Tuning an antibody against a helix-turn-helix protein

The target is a helix-turn-helix DNA binding domain protein, and the sequence used here may be one domain of it. Its binding site is a patch of helices and adjoining loops, rich in aromatic side chains.

Target sequence: MTTTETRPLHVIAREIRKTWPKVYFGAVPYLEAMAALGSVHDNYGYDSGDSIVRYFLSNASTWRGEDARRIKAELKAMVK

Starting antibody Fv: VH: QVQLQESGPGLVKPSETLSLTCTVSGFSINVHLWHWVRQAPGKGLEWLGVITNRGITKYNTPFTSRLTISVDTSKNQFSLKLSSVTAADTAVYYCARWGERPLDHWGQGTLVTVSS VL: EIVLTQSPDFQSVTPKEKVTITCRASQSIGKNLHWYQQKPDQSPKLLIKHASTLESGIPSRFSGSGSGTDFTLTINSLEAEDAATYYCQQTYNFPLTFGQGTKLEIK

Computed backbone of the complex, before any changes:
Amino acid sequence: MTTTETRPLHVIAREIRKTWPKVYFGAVPYLEAMAALGSVHDNYGYDSGDSIVRYFLSNASTWRGEDARRIKAELKAMVK
Amino acid sequence: QVQLQESGPGLVKPSETLSLTCTVSGFSINVHLWHWVRQAPGKGLEWLGVITNRGITKYNTPFTSRLTISVDTSKNQFSLKLSSVTAADTAVYYCARWGERPLDHWGQGTLVTVSS
Amino acid sequence: EIVLTQSPDFQSVTPKEKVTITCRASQSIGKNLHWYQQKPDQSPKLLIKHASTLESGIPSRFSGSGSGTDFTLTINSLEAEDAATYYCQQTYNFPLTFGQGTKLEIK
């Protein structure tokens, strides 16, 4: 079994839901879009998965703590 | 390019309902946050509320009993209804998008006058 | 609700001078503070996001700083075209709120 360096976006989105109990309202649409995506290379309507992740990160500034830092770093590494 | 355009009657009688539609073109509204903001003549900006593509809303506190925002993703539109209007509701009404940046795209605005 | 208080309400300024506009929040909002420019008869235009990040296409003479409760918009060498009303806005918590505005006029 070969492991990849990146987790699917929908897996990451599930972990975000568990570790950010009250998601900031401005991030909710992007988190839900991520839940429908496998990678940043997938499309969500007219948006790329890359753009969806960037939108999430731009709206996650109130999410703090060790889990937030780790998961944001993982997501930042996936996007330009 | 994303464009937002407000439309609706420019004159509304007191006690009636103000109704506006924002048509989004050059972009799908099936993700992002969609806002209404108003500005009374000579006054500052006042945030009214927001709706997601799934119909989830938040309204500014003074408007919770009078304001309804709705979305129609099939028409790429979202709308505002403000009931029981008075002269104090006379303003330019803007629709706006929140995406990667706060309120990064605005419509041109439409003046609505509340008068007998 | 989070109240944003701008200062000054109005300022008449000579071209090429440095202009400073402040915005004070009624509670800490981190860097969730944004600046808009509104010229007469136009829609607001985003200038600065997250306190200090310049929006694409905005001249480098505009800058923003601050965190927590105290924020500053700076125009380092005022141009005639910068005559406008400037608003701060917070996105830390709903309802979203704007400052009351600062009108700049050119002498």

Numbering runs sequentially along each chain, and antibody residues are labelled heavy or light. At the start, heavy CDR1 and CDR2 cover target Phe25, Pro29 and Tyr30, heavy CDR3 reaches target Tyr55, Ser58 and Asn59, and the light chain meets target Tyr24, Phe25, Ser61 and Thr62. All structures and outcomes here are computed predictions, untested by experiment. Each mutant is made from the current lead, initially the starting antibody, and replaces it only if predicted to bind better.

1. Do heavy isoleucine 56 to valine and heavy tryptophan 98 to tyrosine together leave binding better or worse? Prediction: worse. Valine still rests against target Phe25. Tyrosine keeps hydrogen bonds to target Tyr30 and Asn59 and adds one to Tyr24, but loses the tryptophan's packing against Tyr24 and Asn59. Neither change can be blamed alone.

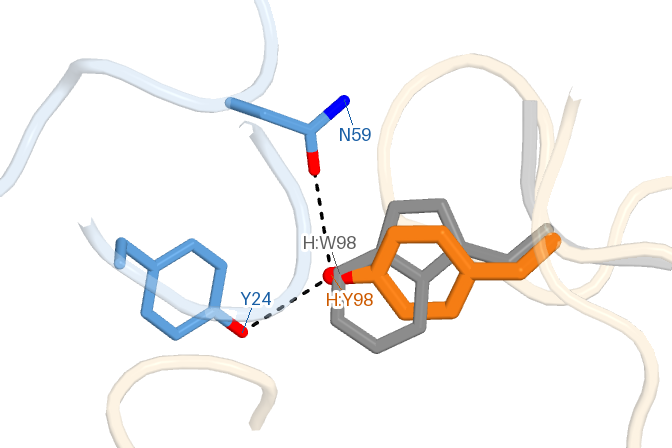
Heavy tryptophan 98 to tyrosine beside target Tyr24 and Asn59, with the old side chain gray, the new one orange and target residues blue. In every panel, a dashed line is a polar contact in that particular model; a bond that most other predictions lack is treated as absent in the text.

2. Consider heavy glycine 99 to asparagine. Does it raise, lower or preserve binding? Prediction: it lowers it. Asparagine lies against target Tyr55, but the glycine's backbone hydrogen bond to target Asn59 disappears, as does the one from heavy Glu100 to target Ser58. The loop may need glycine's flexibility to place its backbone.

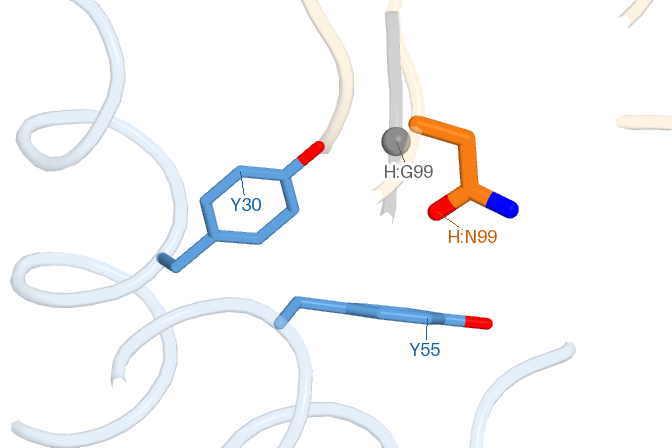
Heavy glycine 99 to asparagine, with target Tyr30 and Tyr55.

3. How does binding shift, if at all, with heavy phenylalanine 27 to tryptophan? Prediction: it shifts downward. Phenylalanine only grazes target Asp47, and tryptophan finds no lasting contact. Heavy His32 also stops packing against target Tyr30, suggesting that the larger ring disturbs CDR1.

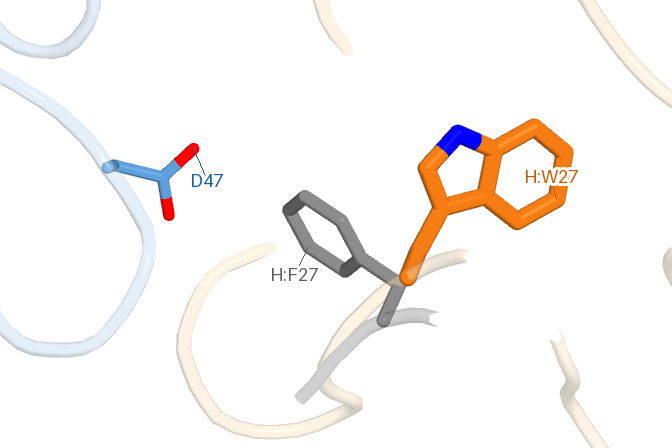
Heavy phenylalanine 27 to tryptophan, with target Asp47.

4. Would you expect light tyrosine 92 to isoleucine to help engage the target? Prediction: no, engagement seems unaffected. The tyrosine's contact with target Thr62 goes, along with contacts elsewhere to target Tyr24, Pro29 and Ser58. The ring appears dispensable, but with nothing gained the current lead stands.

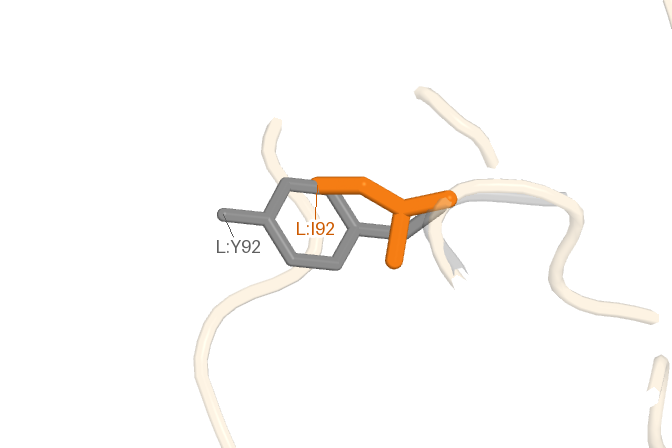
Light tyrosine 92 to isoleucine, with the old binder laid onto the new pose.

5. Which way does affinity move with heavy asparagine 53 to valine? Prediction: downward. A faint contact with target Pro29 vanishes, and heavy His32 loses its packing against target Tyr30. The asparagine may matter more for loop shape than for direct contact.

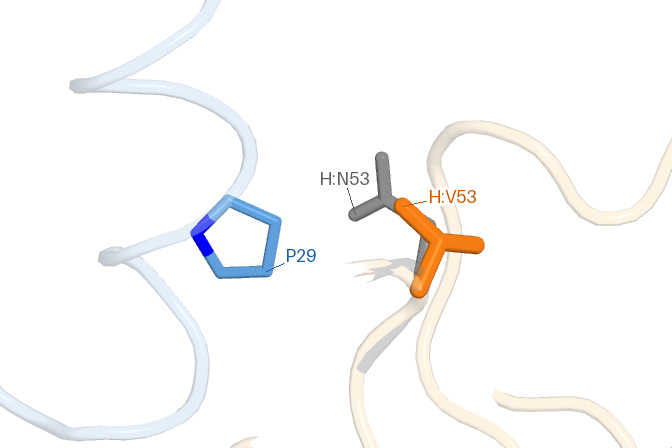
Heavy asparagine 53 to valine, with target Pro29.

6. Does heavy threonine 57 to serine bind better or worse than the current lead? Prediction: worse. Both residues merely brush target Phe25, so the contacts do not explain the cost of removing this methyl group.

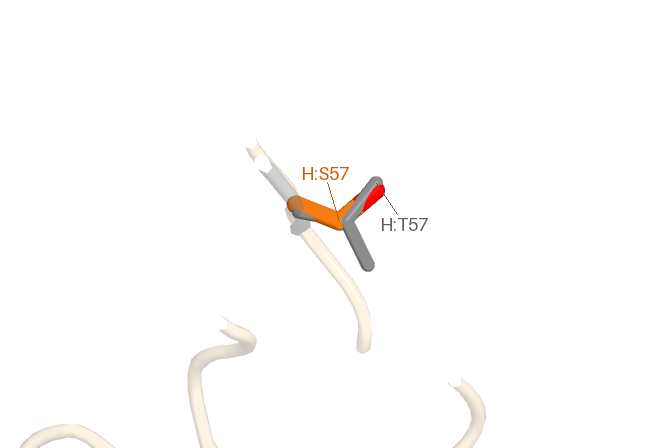
Heavy threonine 57 to serine, with no target residue near enough to draw.

7. Take light phenylalanine 94 to methionine. Is binding raised, lowered or preserved? Prediction: lowered, by a large margin. Phenylalanine sits against both target Tyr24 and Phe25, whereas methionine holds only Phe25. Heavy Gly99 also loses its backbone hydrogen bond to target Asn59. A flat, rigid ring probably suits this aromatic pair better than a flexible chain.

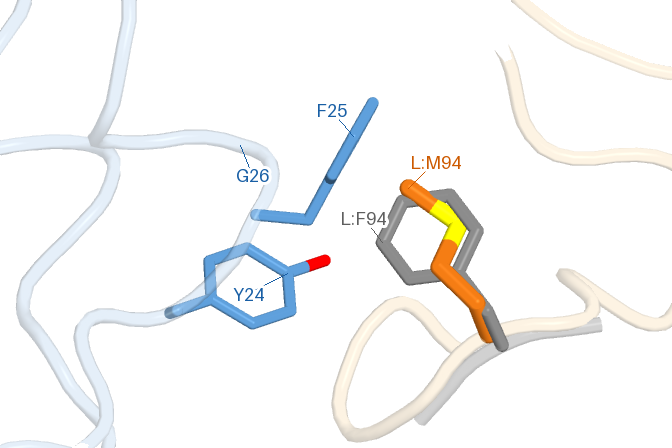
Light phenylalanine 94 to methionine, with target Tyr24, Phe25 and Gly26.

8. What shift in binding, if any, follows heavy tryptophan 98 to serine? Prediction: an upward one, making this mutant the current lead. Serine keeps the backbone hydrogen bond to target Tyr30 but gives up the tryptophan's contacts with target Tyr24 and Asn59. Hydrogen bonds elsewhere to target Ser58 and Ser61 go too, as does packing on Thr62. Lost contacts cannot explain a gain, but the bulky ring may have been crowding the interface.

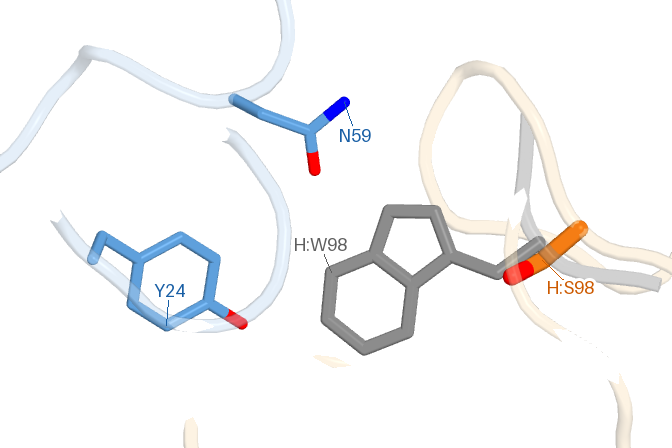
Heavy tryptophan 98 to serine, with target Tyr24 and Asn59.

9. Should heavy asparagine 53 to leucine help the antibody engage? Prediction: no, it should hinder it. Asparagine skims target Pro29 and Glu32, while leucine holds neither. As with valine, a hydrophobic replacement fares worse, suggesting that the small polar amide suits this loop.

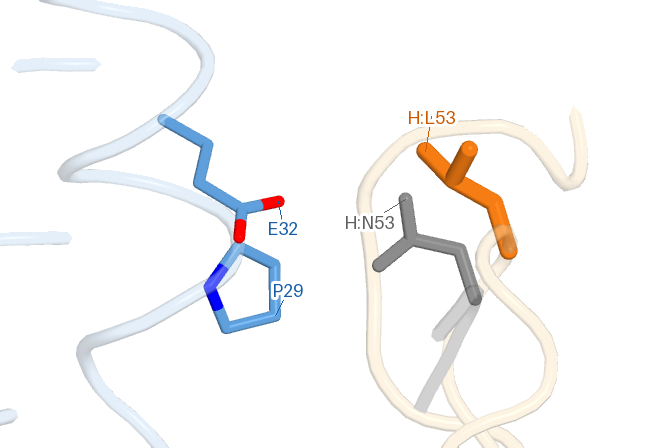
Heavy asparagine 53 to leucine, with target Pro29 and Glu32.

10. Where does affinity go with heavy valine 31 to leucine plus heavy arginine 97 to lysine? Prediction: it stays about level, and neither change is kept. Leucine retains valine's contacts with target Tyr30 and Tyr44 and extends to Pro29 and Ile52. Lysine drops arginine's slight touch on target Tyr55, and heavy Thr52 stops packing against target Pro29. Gains and losses may cancel.

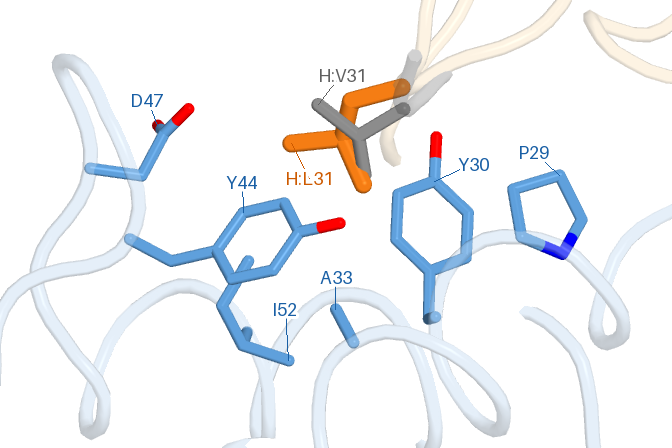
Heavy valine 31 to leucine, with target residues including Pro29, Tyr30, Tyr44 and Ile52.

11. Is binding better or worse after heavy glycine 26 to serine? Prediction: neither, it looks about equal. Both residues only just reach target Tyr46, and the added hydroxyl finds no partner on the target. Glycine stays.

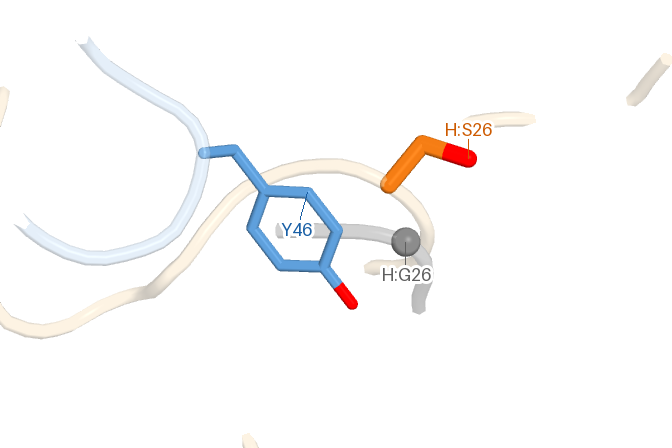
Heavy glycine 26 to serine, with target Tyr46.

12. Consider light asparagine 32 to leucine with light tyrosine 92 to leucine. Do they raise, lower or preserve binding? Prediction: they raise it, and both join the current lead. Neither old residue has a stable target contact by this stage. Light Leu32 now grazes target Ser61, and light Leu92 grazes target Tyr24 and Thr62. The leucines may fit the rim better, but such faint contacts explain little, and the credit cannot be divided.

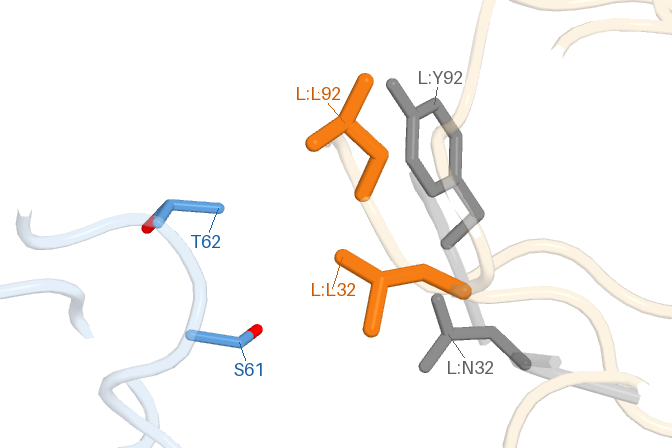
Light asparagine 32 to leucine and tyrosine 92 to leucine, with target Ser61 and Thr62.

13. How does binding shift on returning heavy serine 98 to tryptophan? Prediction: downward. The ring packs against target Tyr24, Phe25 and Gly26 and hydrogen bonds to Asn59, and the light chain gains contacts too. However, heavy His32 loses a hydrogen bond to target Asp47, while heavy Leu33 and Val50 lose their packing on target Gly26 and Phe25, respectively. Tryptophan seems to make its contacts at its neighbours' expense.

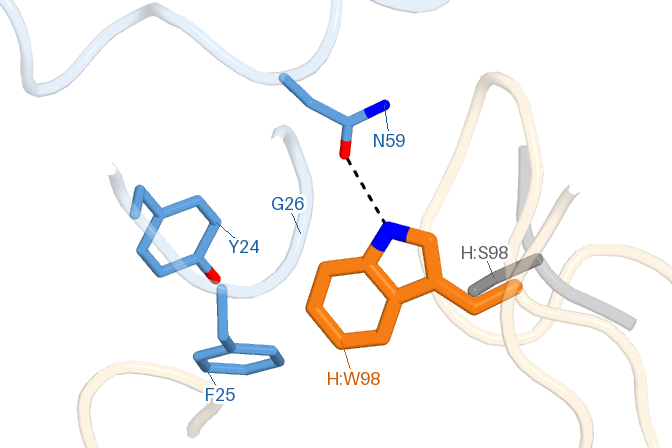
Heavy serine 98 to tryptophan, with target Tyr24, Phe25, Gly26 and Asn59.

14. Would you expect heavy isoleucine 56 to arginine to aid engagement? Prediction: yes, it should help, and this mutant becomes the current lead. Arginine preserves isoleucine's packing against target Phe25 and adds a salt bridge to target Glu32. Heavy Leu33 also gains contact with that phenylalanine. The likely advantage is a side chain that offers both a hydrocarbon stem for the ring and a positive tip for the acid.

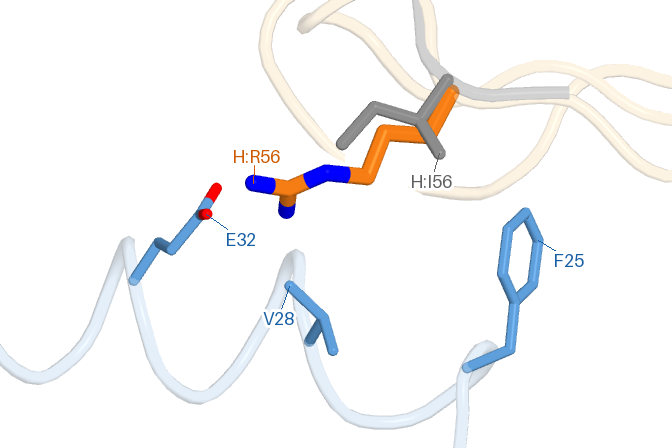
Heavy isoleucine 56 to arginine, with target Phe25, Val28 and Glu32.

15. In which direction does light lysine 31 to aspartate move affinity? Prediction: it stays roughly put. Neither residue makes lasting contact with the target, which probably explains why reversing the charge matters so little. Lysine is retained.

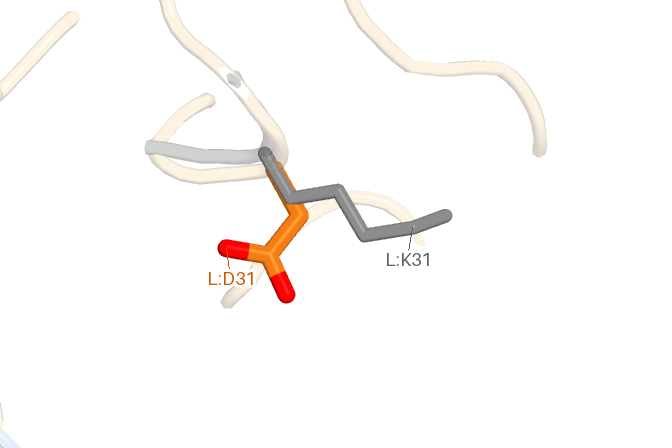
Light lysine 31 to aspartate, with no target residue near enough to draw.

16. Does heavy glutamate 100 to methionine leave binding better or worse? Prediction: worse. Methionine keeps glutamate's packing against target Tyr55 and Ser58 and adds target Arg54. Losing a negative charge near that arginine may outweigh the extra contact, although the glutamate shows no salt bridge to it.

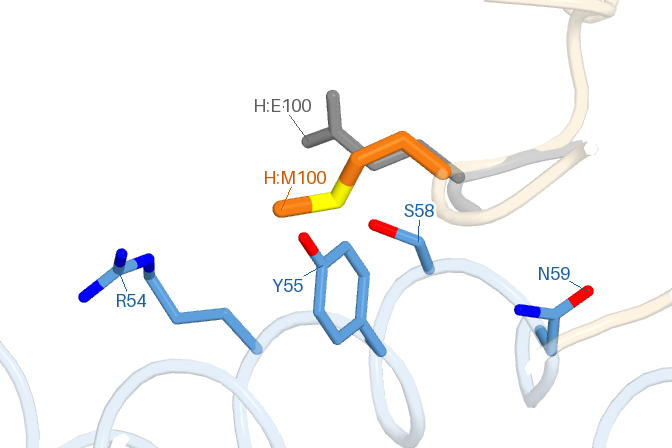
Heavy glutamate 100 to methionine, with target Arg54, Tyr55, Ser58 and Asn59.

17. Does binding shift with heavy serine 28 to leucine? Prediction: not appreciably, so serine stays. Either residue lies against target Tyr46, and a new contact between heavy Val31 and target Pro29 brings no evident benefit.

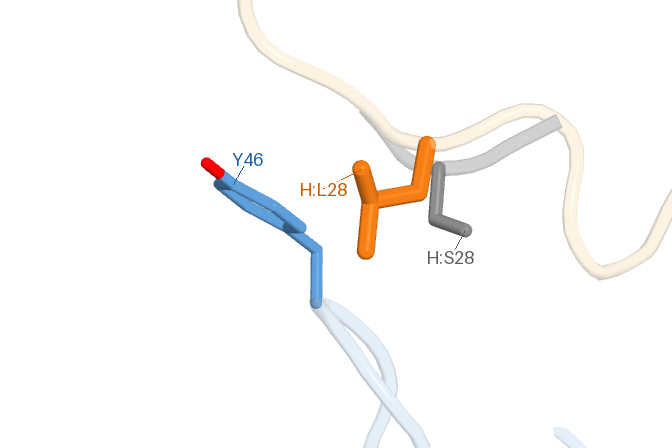
Heavy serine 28 to leucine, with target Tyr46.

The best design is mutant 14, which carries heavy Arg56 and Ser98 with light Leu32 and Leu92. It is predicted to bind far better than the starting antibody, and its interface is modelled with confidence.

Final sequence: VH: QVQLQESGPGLVKPSETLSLTCTVSGFSINVHLWHWVRQAPGKGLEWLGVITNRGRTKYNTPFTSRLTISVDTSKNQFSLKLSSVTAADTAVYYCARSGERPLDHWGQGTLVTVSS VL: EIVLTQSPDFQSVTPKEKVTITCRASQSIGKLLHWYQQKPDQSPKLLIKHASTLESGIPSRFSGSGSGTDFTLTINSLEAEDAATYYCQQTLNFPLTFGQGTKLEIK

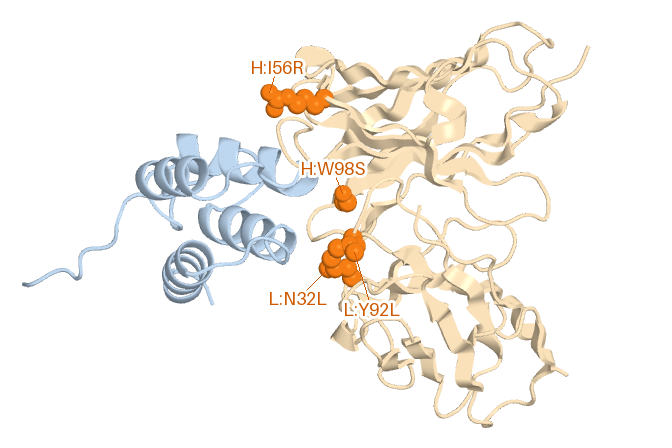
The final complex, with the target pale blue, the antibody pale orange and side chains that differ from the start as orange spheres.

So what does this target want? The predictions favor enclosing target Phe25 with heavy Leu33, Val50, Thr52, Arg56 and Lys58, and keeping an aromatic ring at light 94 to span target Tyr24 and Phe25. They also favor positive side chains at heavy 54 and 56, where both form salt bridges with target Glu32.

Nearby, hydrophobic heavy Val31 covers target Tyr30 and Tyr44, and heavy His32 hydrogen bonds to target Tyr30 and Asp47. In heavy CDR3, the preference is for small residues at 98 and 99, whose backbones bond to target Tyr30 and, from 99, Asn59. Heavy Glu100 then lies along target Tyr55 and Ser58, and heavy Arg101 bonds to target Tyr24 and Ser58. Leucines at light 32 and 92 are favored as a pair.

The predictions argue against enlarging heavy 27, 98 or 99, putting hydrophobic residues at heavy 53 or 100, trimming heavy Thr57 and, above all, trading the ring at light 94 for methionine. Extra contacts alone are a poor guide, so check what each new side chain costs its neighbours.